# Tuning a nanobody against a Priestia immunoglobulin-like domain

The starting design was a 126-residue nanobody directed at an immunoglobulin-like domain-containing protein from Priestia.

Target sequence: MNTDGGTITLSAVSKKYDKTQFGFFVIQNNSTHTLTIPYENTADHLKDGKWYEVMLNGLEFPDKNVTLKPGKSFKQDIATPNYKVGKYRFVQHFKDENGKEYVLAAPFEIVWPSLKNVLGQFD

Starting nanobody: QVQLVESGGGLVQAGGSLRLSCAASGNLSGFKIYGWYRQTPGSQRELVATIFFGYDGEAGNTNYVDSVKGRFTISGDNAKNTVYLQMSSLKPEDTAVYYCNLVQFNISTRKFLRYWGQGTQVTVSS

Here is the predicted structure of the unmutated complex.
């Protein structure tokens, strides 16, 4: 995302996560702005070409924000076992020091773990 | 805290069909993989078929050993905590004790737990 003072990006650390992993997502602040990023985040599920918000009851986030200064990055995570297999986007809302609101999204996929790898843990 | 009980074994003529069932009880929430294994005396247990179930009970990937592809079908009814092995075109080589297996992922510990049933005998006569 381009701003008047540089770019802010959101990316998944991996394109795919299996149901035994955490998904990790990085916000990079390559702008001159200081950002306020809540720990709260959401995801959307892709179904039939449309995005639907993932409803995960009982999911809790710390009630706090991160201050992300120019040149810094911040890593968010999700617990993939709470997600069905499919295509998603991680969604993060945040603000800058002027109160301007932003939303970024990063695509990712949830897949079944490798059967061989799972069963090999018992050898 | 999980128990698996197989049923449906017995004596059948070559070319016949048989349906095995595995009823699971206990704490069955979460991601899990059901499997059927078979064993003859003096040999290690052989994986026959698996089926994945996601956290909401969504059935996923199935896998089969090559020797049973096209003849055996694994399926499951997650609402009844039951998996099945439909065996068709049975051969004398399919004679074995068949065991139900469950592998369950615990998200808190990030570890897999494995459970076995007692086994059910399948005998295929010519």
């Amino acid at each position: 995302m381009n701003t008047d003072g540089g770019t802010i990006t959101l990316s998944a650390v991996s394109k795919k996560y299996d149901k035994t992993q955490f998904g990790f997502f990085v916000i990079q602040n390559n702008s001159t702005h200081t950002l306020t990023i809540p720990y709260e985040n959401t995801a959307d599920h892709l179904k039939d070409g449309k995005w639907y918000e993932v409803m995960l009851n009982g999911l809790e986030f710390p009630d706090k924000n991160v201050t992300l200064k120019p040149g810094k990055s911040f890593k968010q995570d999700i617990a993939t076992p709470n997600y069905k297999v499919g295509k998603y986007r991680f969604v993060q809302h945040f603000k800058d020091e002027n109160g301007k609101e932003y939303v970024l999204a990063a695509p990712f996929e949830i897949v079944w773990p490798s059967l061989k790898n799972v069963l090999g843990q018992f050898d | 805290q999980v128990q698996l009980v197989e049923s449906g074994g017995g004596l059948v003529q070559a070319g016949g069909s048989l349906r095995l069932s595995c009823a699971a009880s206990g704490n069955l929430s979460g991601f899990k993989i059901y499997g059927w294994y078979r064993q003859t005396p003096g040999s290690q247990r052989e994986l026959v078929a698996t089926i994945f179930f996601g956290y909401d009970g969504e059935a996923g990937n199935t896998n089969y050993v090559d020797s049973v592809k096209g003849r055996f079908t694994i399926s499951g009814d997650n609402a009844k905590n039951t998996v099945y092995l439909q065996m068709s075109s049975l051969k004398p080589e399919d004679t074995a004790v068949y065991y139900c297996n469950l592998v369950q992922f615990n998200i808190s510990t990030r570890k897999f737990l494995r459970y076995w049933g007692q086994g059910t005998q399948v005998t295929v006569s010519s």

Numbering is sequential along each chain and follows no antibody scheme. The nanobody's Phe31 (CDR1) and Phe52 (CDR2) lay against the target's Trp112 and Pro113, while its Ile33, Thr50 and Phe52 met Leu115 on a target helix. In CDR3, Val103, Phe112 and Arg114 gathered around the target's Phe122, and Phe105 rested on the target's Thr20.

All structures here were modeled, so every effect on binding is a prediction rather than a measurement.

## 1. F31I and E58N

Together, F31I and E58N were expected to reduce affinity sharply. The nanobody's Phe31 had packed against target Lys19, Trp112 and Pro113, while Glu58 in CDR2 grazed Lys84, Val85 and Trp112. The variant had no reliable pose, leaving the responsible change unclear.

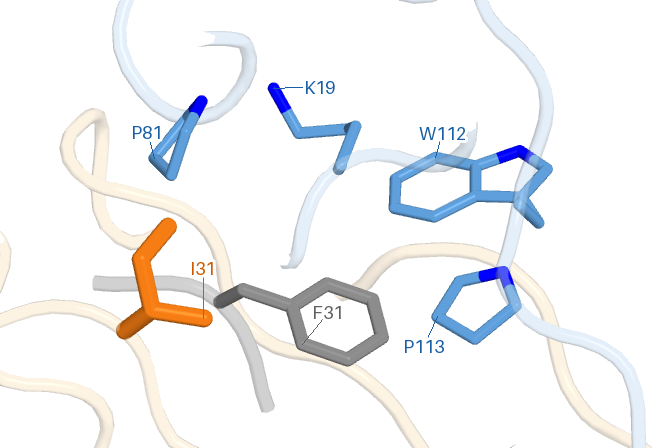
F31I near target Lys19, Pro81, Trp112 and Pro113, with the old side chain gray, the new one orange and target residues blue. Each close-up shows one of several predicted models, with close polar atoms joined by dashes; the discussion ignores those that don't recur across predictions.

## 2. F105W

F105W left predicted affinity essentially unchanged, and the parent sequence was retained. Tryptophan rested on the target's Thr20 just as phenylalanine had. This CDR3 position apparently had room for a larger ring but offered it no new partner.

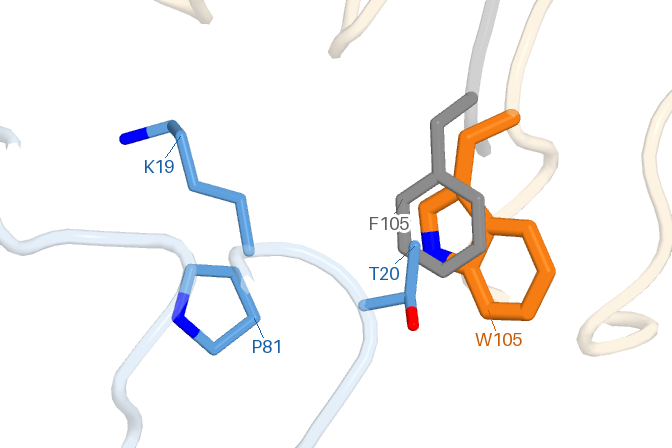
F105W beside target Lys19, Thr20 and Pro81.

## 3. E58S

E58S was expected to reduce affinity and was dropped. Glutamate had lightly touched target Lys84, Val85 and Trp112, whereas serine only brushed Trp112. Glutamate's reach, or its negative charge near a lysine, may have mattered more than those faint contacts suggested.

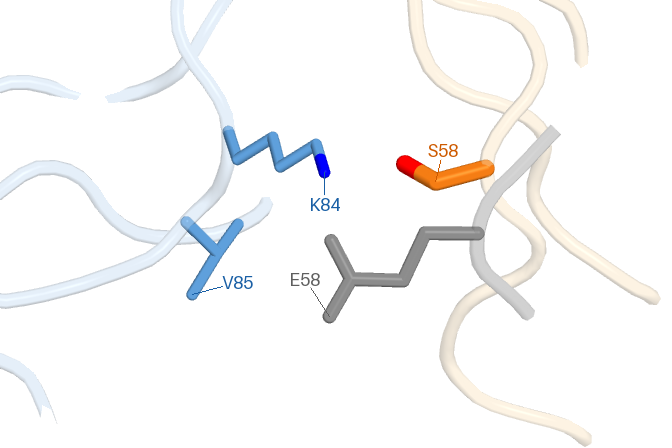
E58S beside target Lys84 and Val85.

## 4. V103F

Reduced affinity was also predicted for V103F, in CDR3. Valine had packed on target Phe122, but phenylalanine met Gln121 and the pose shifted. The nanobody's Ile33, Thr50 and Phe52 all lost target Leu115, although its Leu47 picked up that residue and Tyr37 reached Phe122. The ring was probably too bulky for the original arrangement.

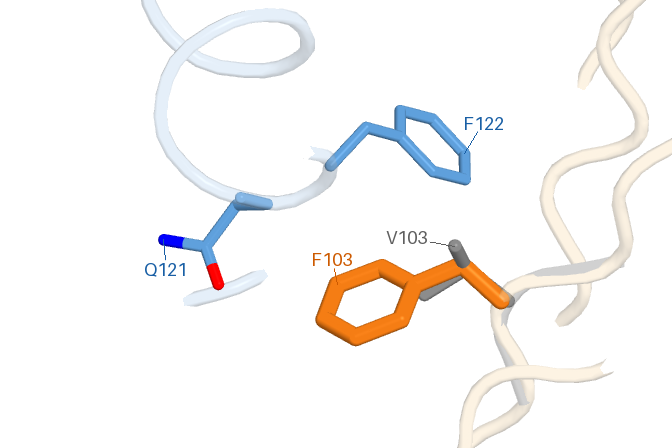
V103F near target Gln121 and Phe122, with the old binder laid onto the new pose.

## 5. G54I and Y55F

Combining G54I and Y55F in CDR2 was expected to reduce affinity greatly. Gly54 had skimmed target Lys19 and Trp112, and Tyr55 had packed on Lys19 and Pro81. No dependable pose emerged. Glycine allows backbone shapes that isoleucine resists, so loop strain was plausible, though the missing tyrosine hydroxyl could also have contributed.

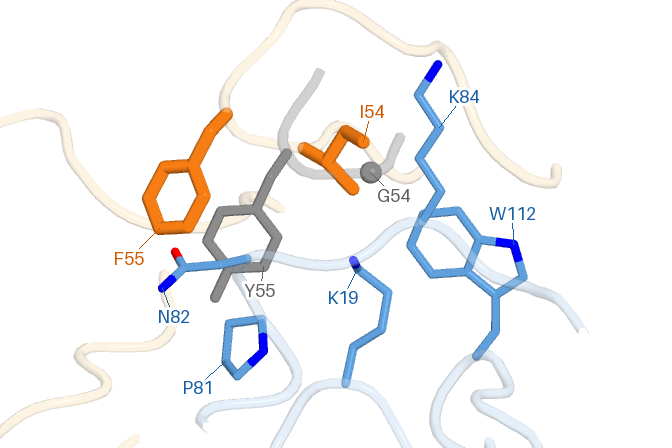
G54I and Y55F near target Lys19, Pro81, Asn82, Lys84 and Trp112.

## 6. Y55R and F105L

A steep fall in affinity was predicted for Y55R with F105L. The changes removed the rings that had rested on target Lys19 and Pro81 and on Thr20, respectively, and the nanobody could not be placed with confidence. Arginine may also have been unwelcome near the target's positively charged Lys19 and Lys84.

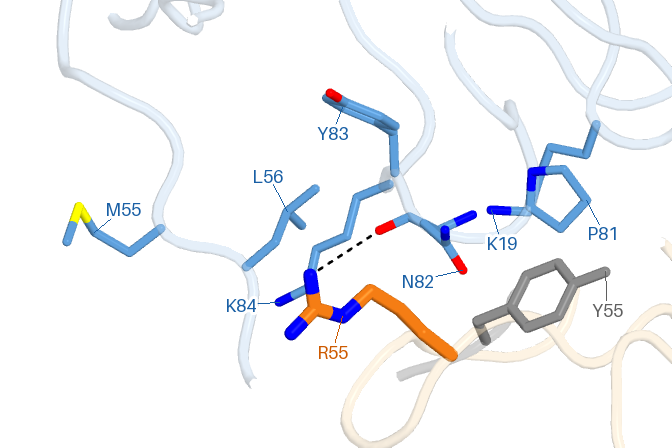
Y55R near target Lys19, Pro81, Asn82, Tyr83 and Lys84.

## 7. T50F and F52K

T50F and F52K, both in CDR2, were together expected to reduce affinity severely. Both original residues had packed on target Leu115, with Phe52 also covering Trp112 and Pro113. The resulting pose was uncertain. Either a charge on this hydrophobic patch or extra bulk beside it could have been responsible.

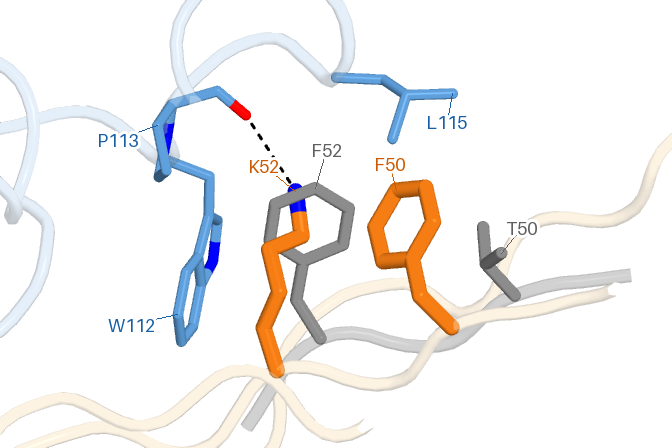
F52K and T50F near target Trp112, Pro113 and Leu115.

## 8. F31L

F31L was expected to enhance affinity, and this variant became the parent sequence. Leucine kept phenylalanine's contacts with target Lys19, Trp112 and Pro113, while the nanobody's Ile33 lost Leu115 and Val118. The contacts did not explain the gain, but an aromatic ring was evidently dispensable here.

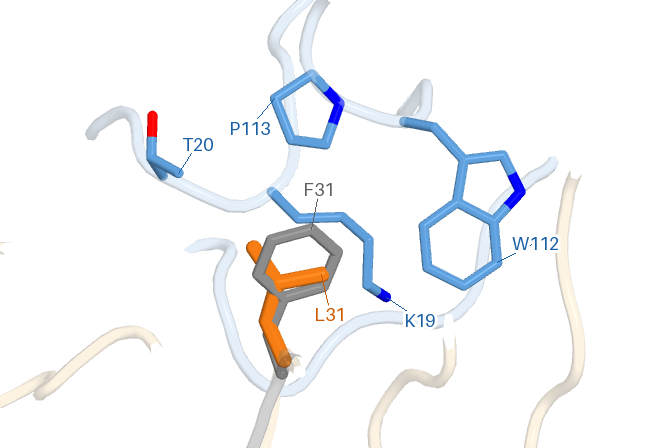
F31L beside target Lys19, Thr20, Trp112 and Pro113.

## 9. F53V and F105S

On the new parent sequence, F53V with F105S was expected to reduce affinity substantially. Position 53 in CDR2 only brushed target Trp112 before and after. Ser105, however, had no stable contact to replace phenylalanine's packing on Thr20, making it the likelier cause. New contacts from nanobody Ile33 to Val118 and Asn61 to Trp112 did not compensate.

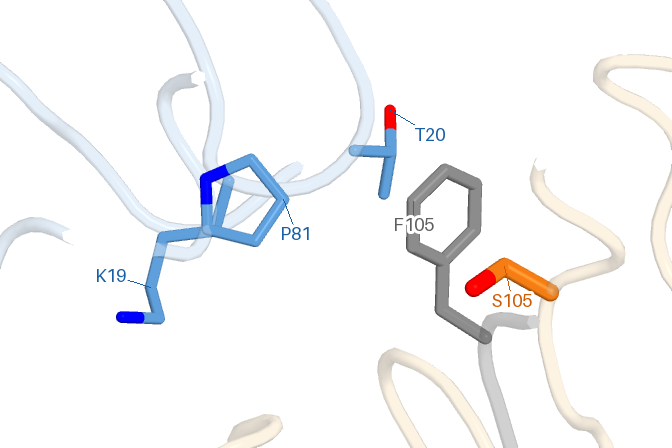
F105S near target Lys19, Thr20 and Pro81.

## 10. Y55F and F105L

Pairing Y55F with F105L brought another large predicted reduction in affinity. Tyr55, which in this parent sequence packed on target Asn82, gave way to a phenylalanine that merely grazed Pro81. Leu105 left Thr20 and only skimmed Lys19 and Pro81. Both positions lost packing, so neither could be singled out.

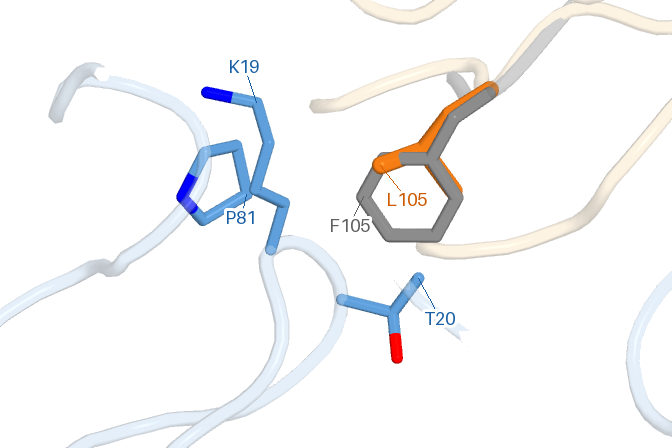
F105L near target Lys19, Thr20 and Pro81.

## 11. G54N and D56Y

The CDR2 changes G54N and D56Y were expected to reduce affinity markedly. Gly54 had been in slight contact with target Lys19 and Trp112, and Asp56 with Lys84. The variant lacked a trustworthy pose. The loop may have needed glycine's flexibility, or aspartate's charge near the lysine.

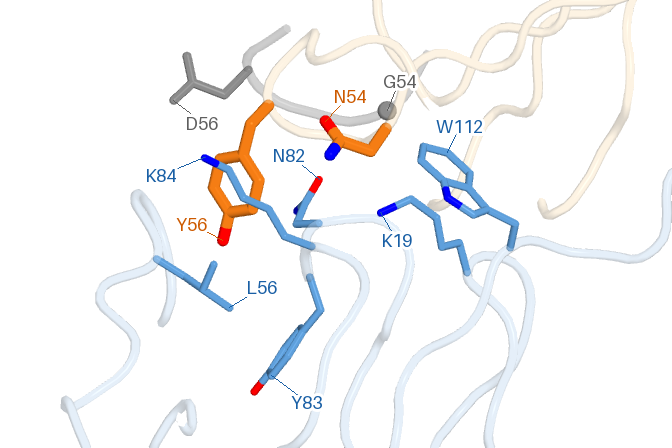
D56Y and G54N near target Lys19, Asn82, Tyr83, Lys84 and Trp112, with the variant laid onto the earlier design's pose.

## 12. G30N and Y55V

Enhanced affinity was predicted for G30N with Y55V, and both were carried forward. In CDR1, Gly30 had made no lasting contact, whereas asparagine packed on target Pro81 and hydrogen-bonded to Asn82. Val55 extended tyrosine's contact with Asn82 to Tyr83 and Lys84, perhaps because a compact side chain let the loop approach more closely. The nanobody's Ile33 and Val103 also gained target Val118, and Ile107 gained Gln21. Either change, or both, could have produced the benefit.

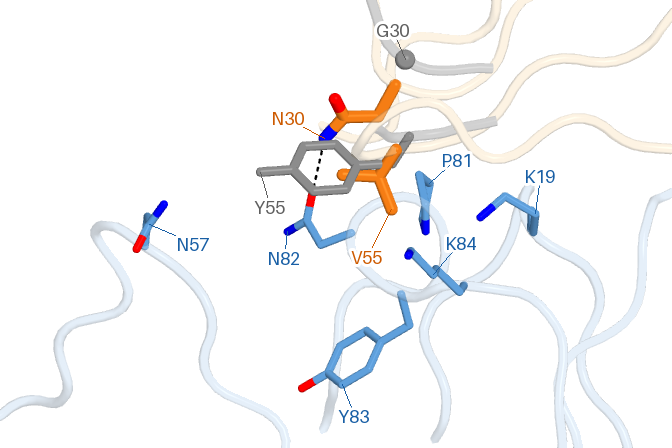
Y55V and G30N near target Lys19, Pro81, Asn82, Tyr83 and Lys84.

## 13. V55Q and F112T

V55Q plus F112T was expected to reduce affinity heavily. Val55 had lain along target Asn82, Tyr83 and Lys84, while the nanobody's Phe112 had spanned Thr20, Val118, Gln121 and Phe122. No convincing pose remained. Threonine probably could not cover the ring's footprint, although the longer, polar glutamine may also have cost something.

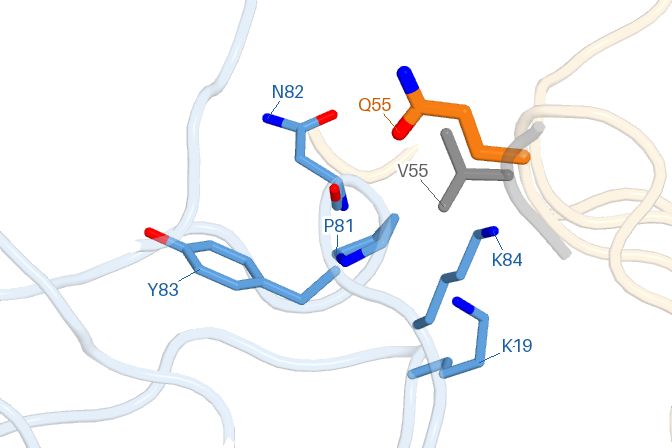
V55Q beside target Lys19, Pro81, Asn82, Tyr83 and Lys84.

## 14. N30Q and F112E

With N30Q and F112E, predicted affinity again fell far below that of the parent sequence, and the pose was unreliable. Glutamine's extra length could have upset Asn30's hydrogen bond to target Asn82. Glutamate replaced the ring against target Val118 and Phe122 with a charge, likely a poor match for those nonpolar groups.

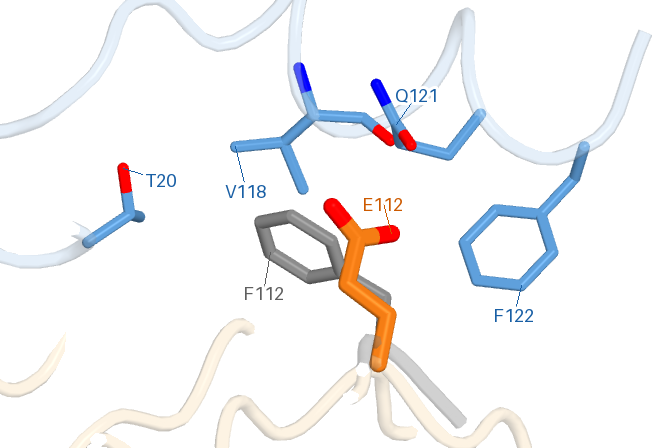
F112E near target Thr20, Val118, Gln121 and Phe122, with the variant laid onto the earlier design's pose.

## 15. V55Y and R110F

Restoring tyrosine with V55Y, alongside R110F in CDR3, was expected to reduce affinity. Phe110 added target Thr20 and Gln21 to arginine's contact with Phe22, and nanobody Asp56 gained a salt bridge to Lys84. However, Tyr55 only grazed the stretch valine had packed against, and Asn30 lost target Pro81 and Asn82. This suggested, without proving, that Asn30 and Val55 worked together.

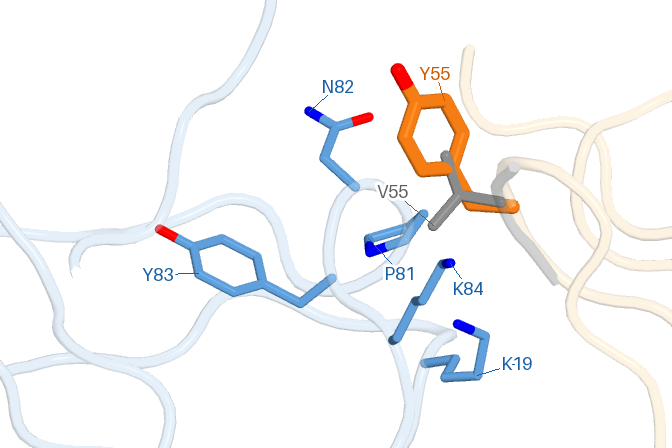
V55Y beside target Lys19, Pro81, Asn82, Tyr83 and Lys84.

## 16. I33L and F53I

I33L and F53I were jointly expected to enhance affinity and were kept. Ile33 had packed only on target Val118, while leucine reached Leu115, Val118 and Leu119, and the nanobody's Phe52 also gained Val118. Position 53 still just brushed Trp112. Fuller coverage of the hydrophobic helix seemed the likeliest explanation, outweighing the loss of nanobody Glu58's salt bridge to Lys19 and Phe105's contact with Pro81.

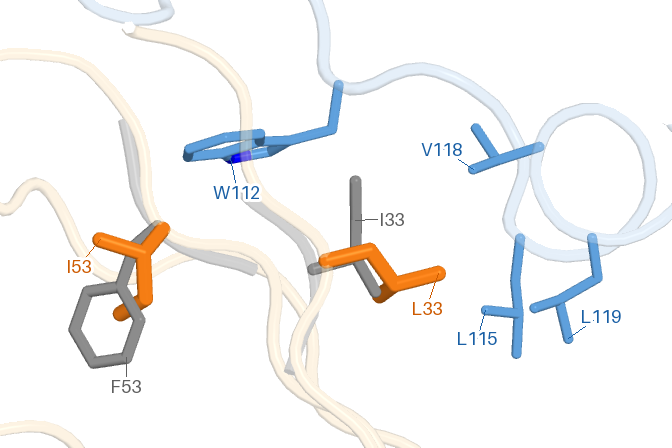
I33L and F53I near target Trp112, Leu115, Val118 and Leu119.

## What the target favors

The best design carried G30N, F31L, I33L, F53I and Y55V. It had a confidently modeled interface and was expected to bind far more strongly than the starting nanobody.

Final nanobody: QVQLVESGGGLVQAGGSLRLSCAASGNLSNLKLYGWYRQTPGSQRELVATIFIGVDGEAGNTNYVDSVKGRFTISGDNAKNTVYLQMSSLKPEDTAVYYCNLVQFNISTRKFLRYWGQGTQVTVSS

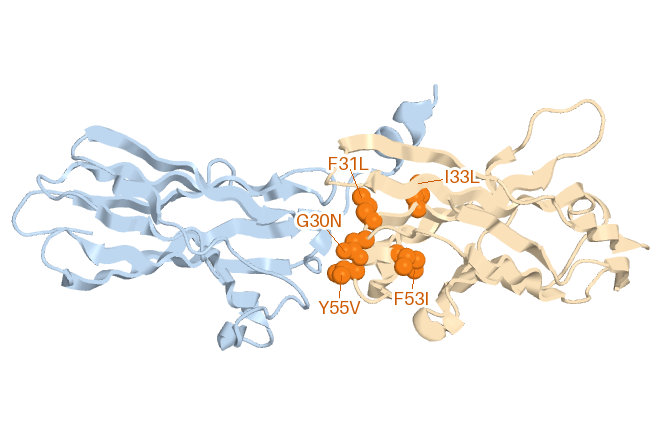
The whole final complex, with the target pale blue, the binder pale orange and side chains that differ from the start as orange spheres.

The predictions favored hydrophobic cover for the target's helix from Leu115 to Phe122, supplied by nanobody Leu33, Phe52, a small Val103 and an aromatic Phe112. Against target Trp112 and Pro113, they preferred leucine to phenylalanine at nanobody position 31. Along target Pro81 to Lys84, they favored hydrogen-bonding Asn30 paired with compact Val55. Nanobody position 105 fared best with an aromatic ring on target Thr20, and position 58 with glutamate, which ultimately packed on target Lys84 and Trp112 and hydrogen-bonded to the Val85 backbone.

The clearest things to avoid were bulk at nanobody position 103 and serine at 58. The predictions also argued against replacing Gly54, putting polar or charged residues at 52 or 112, and removing the ring at 105, although those warnings came only from paired changes.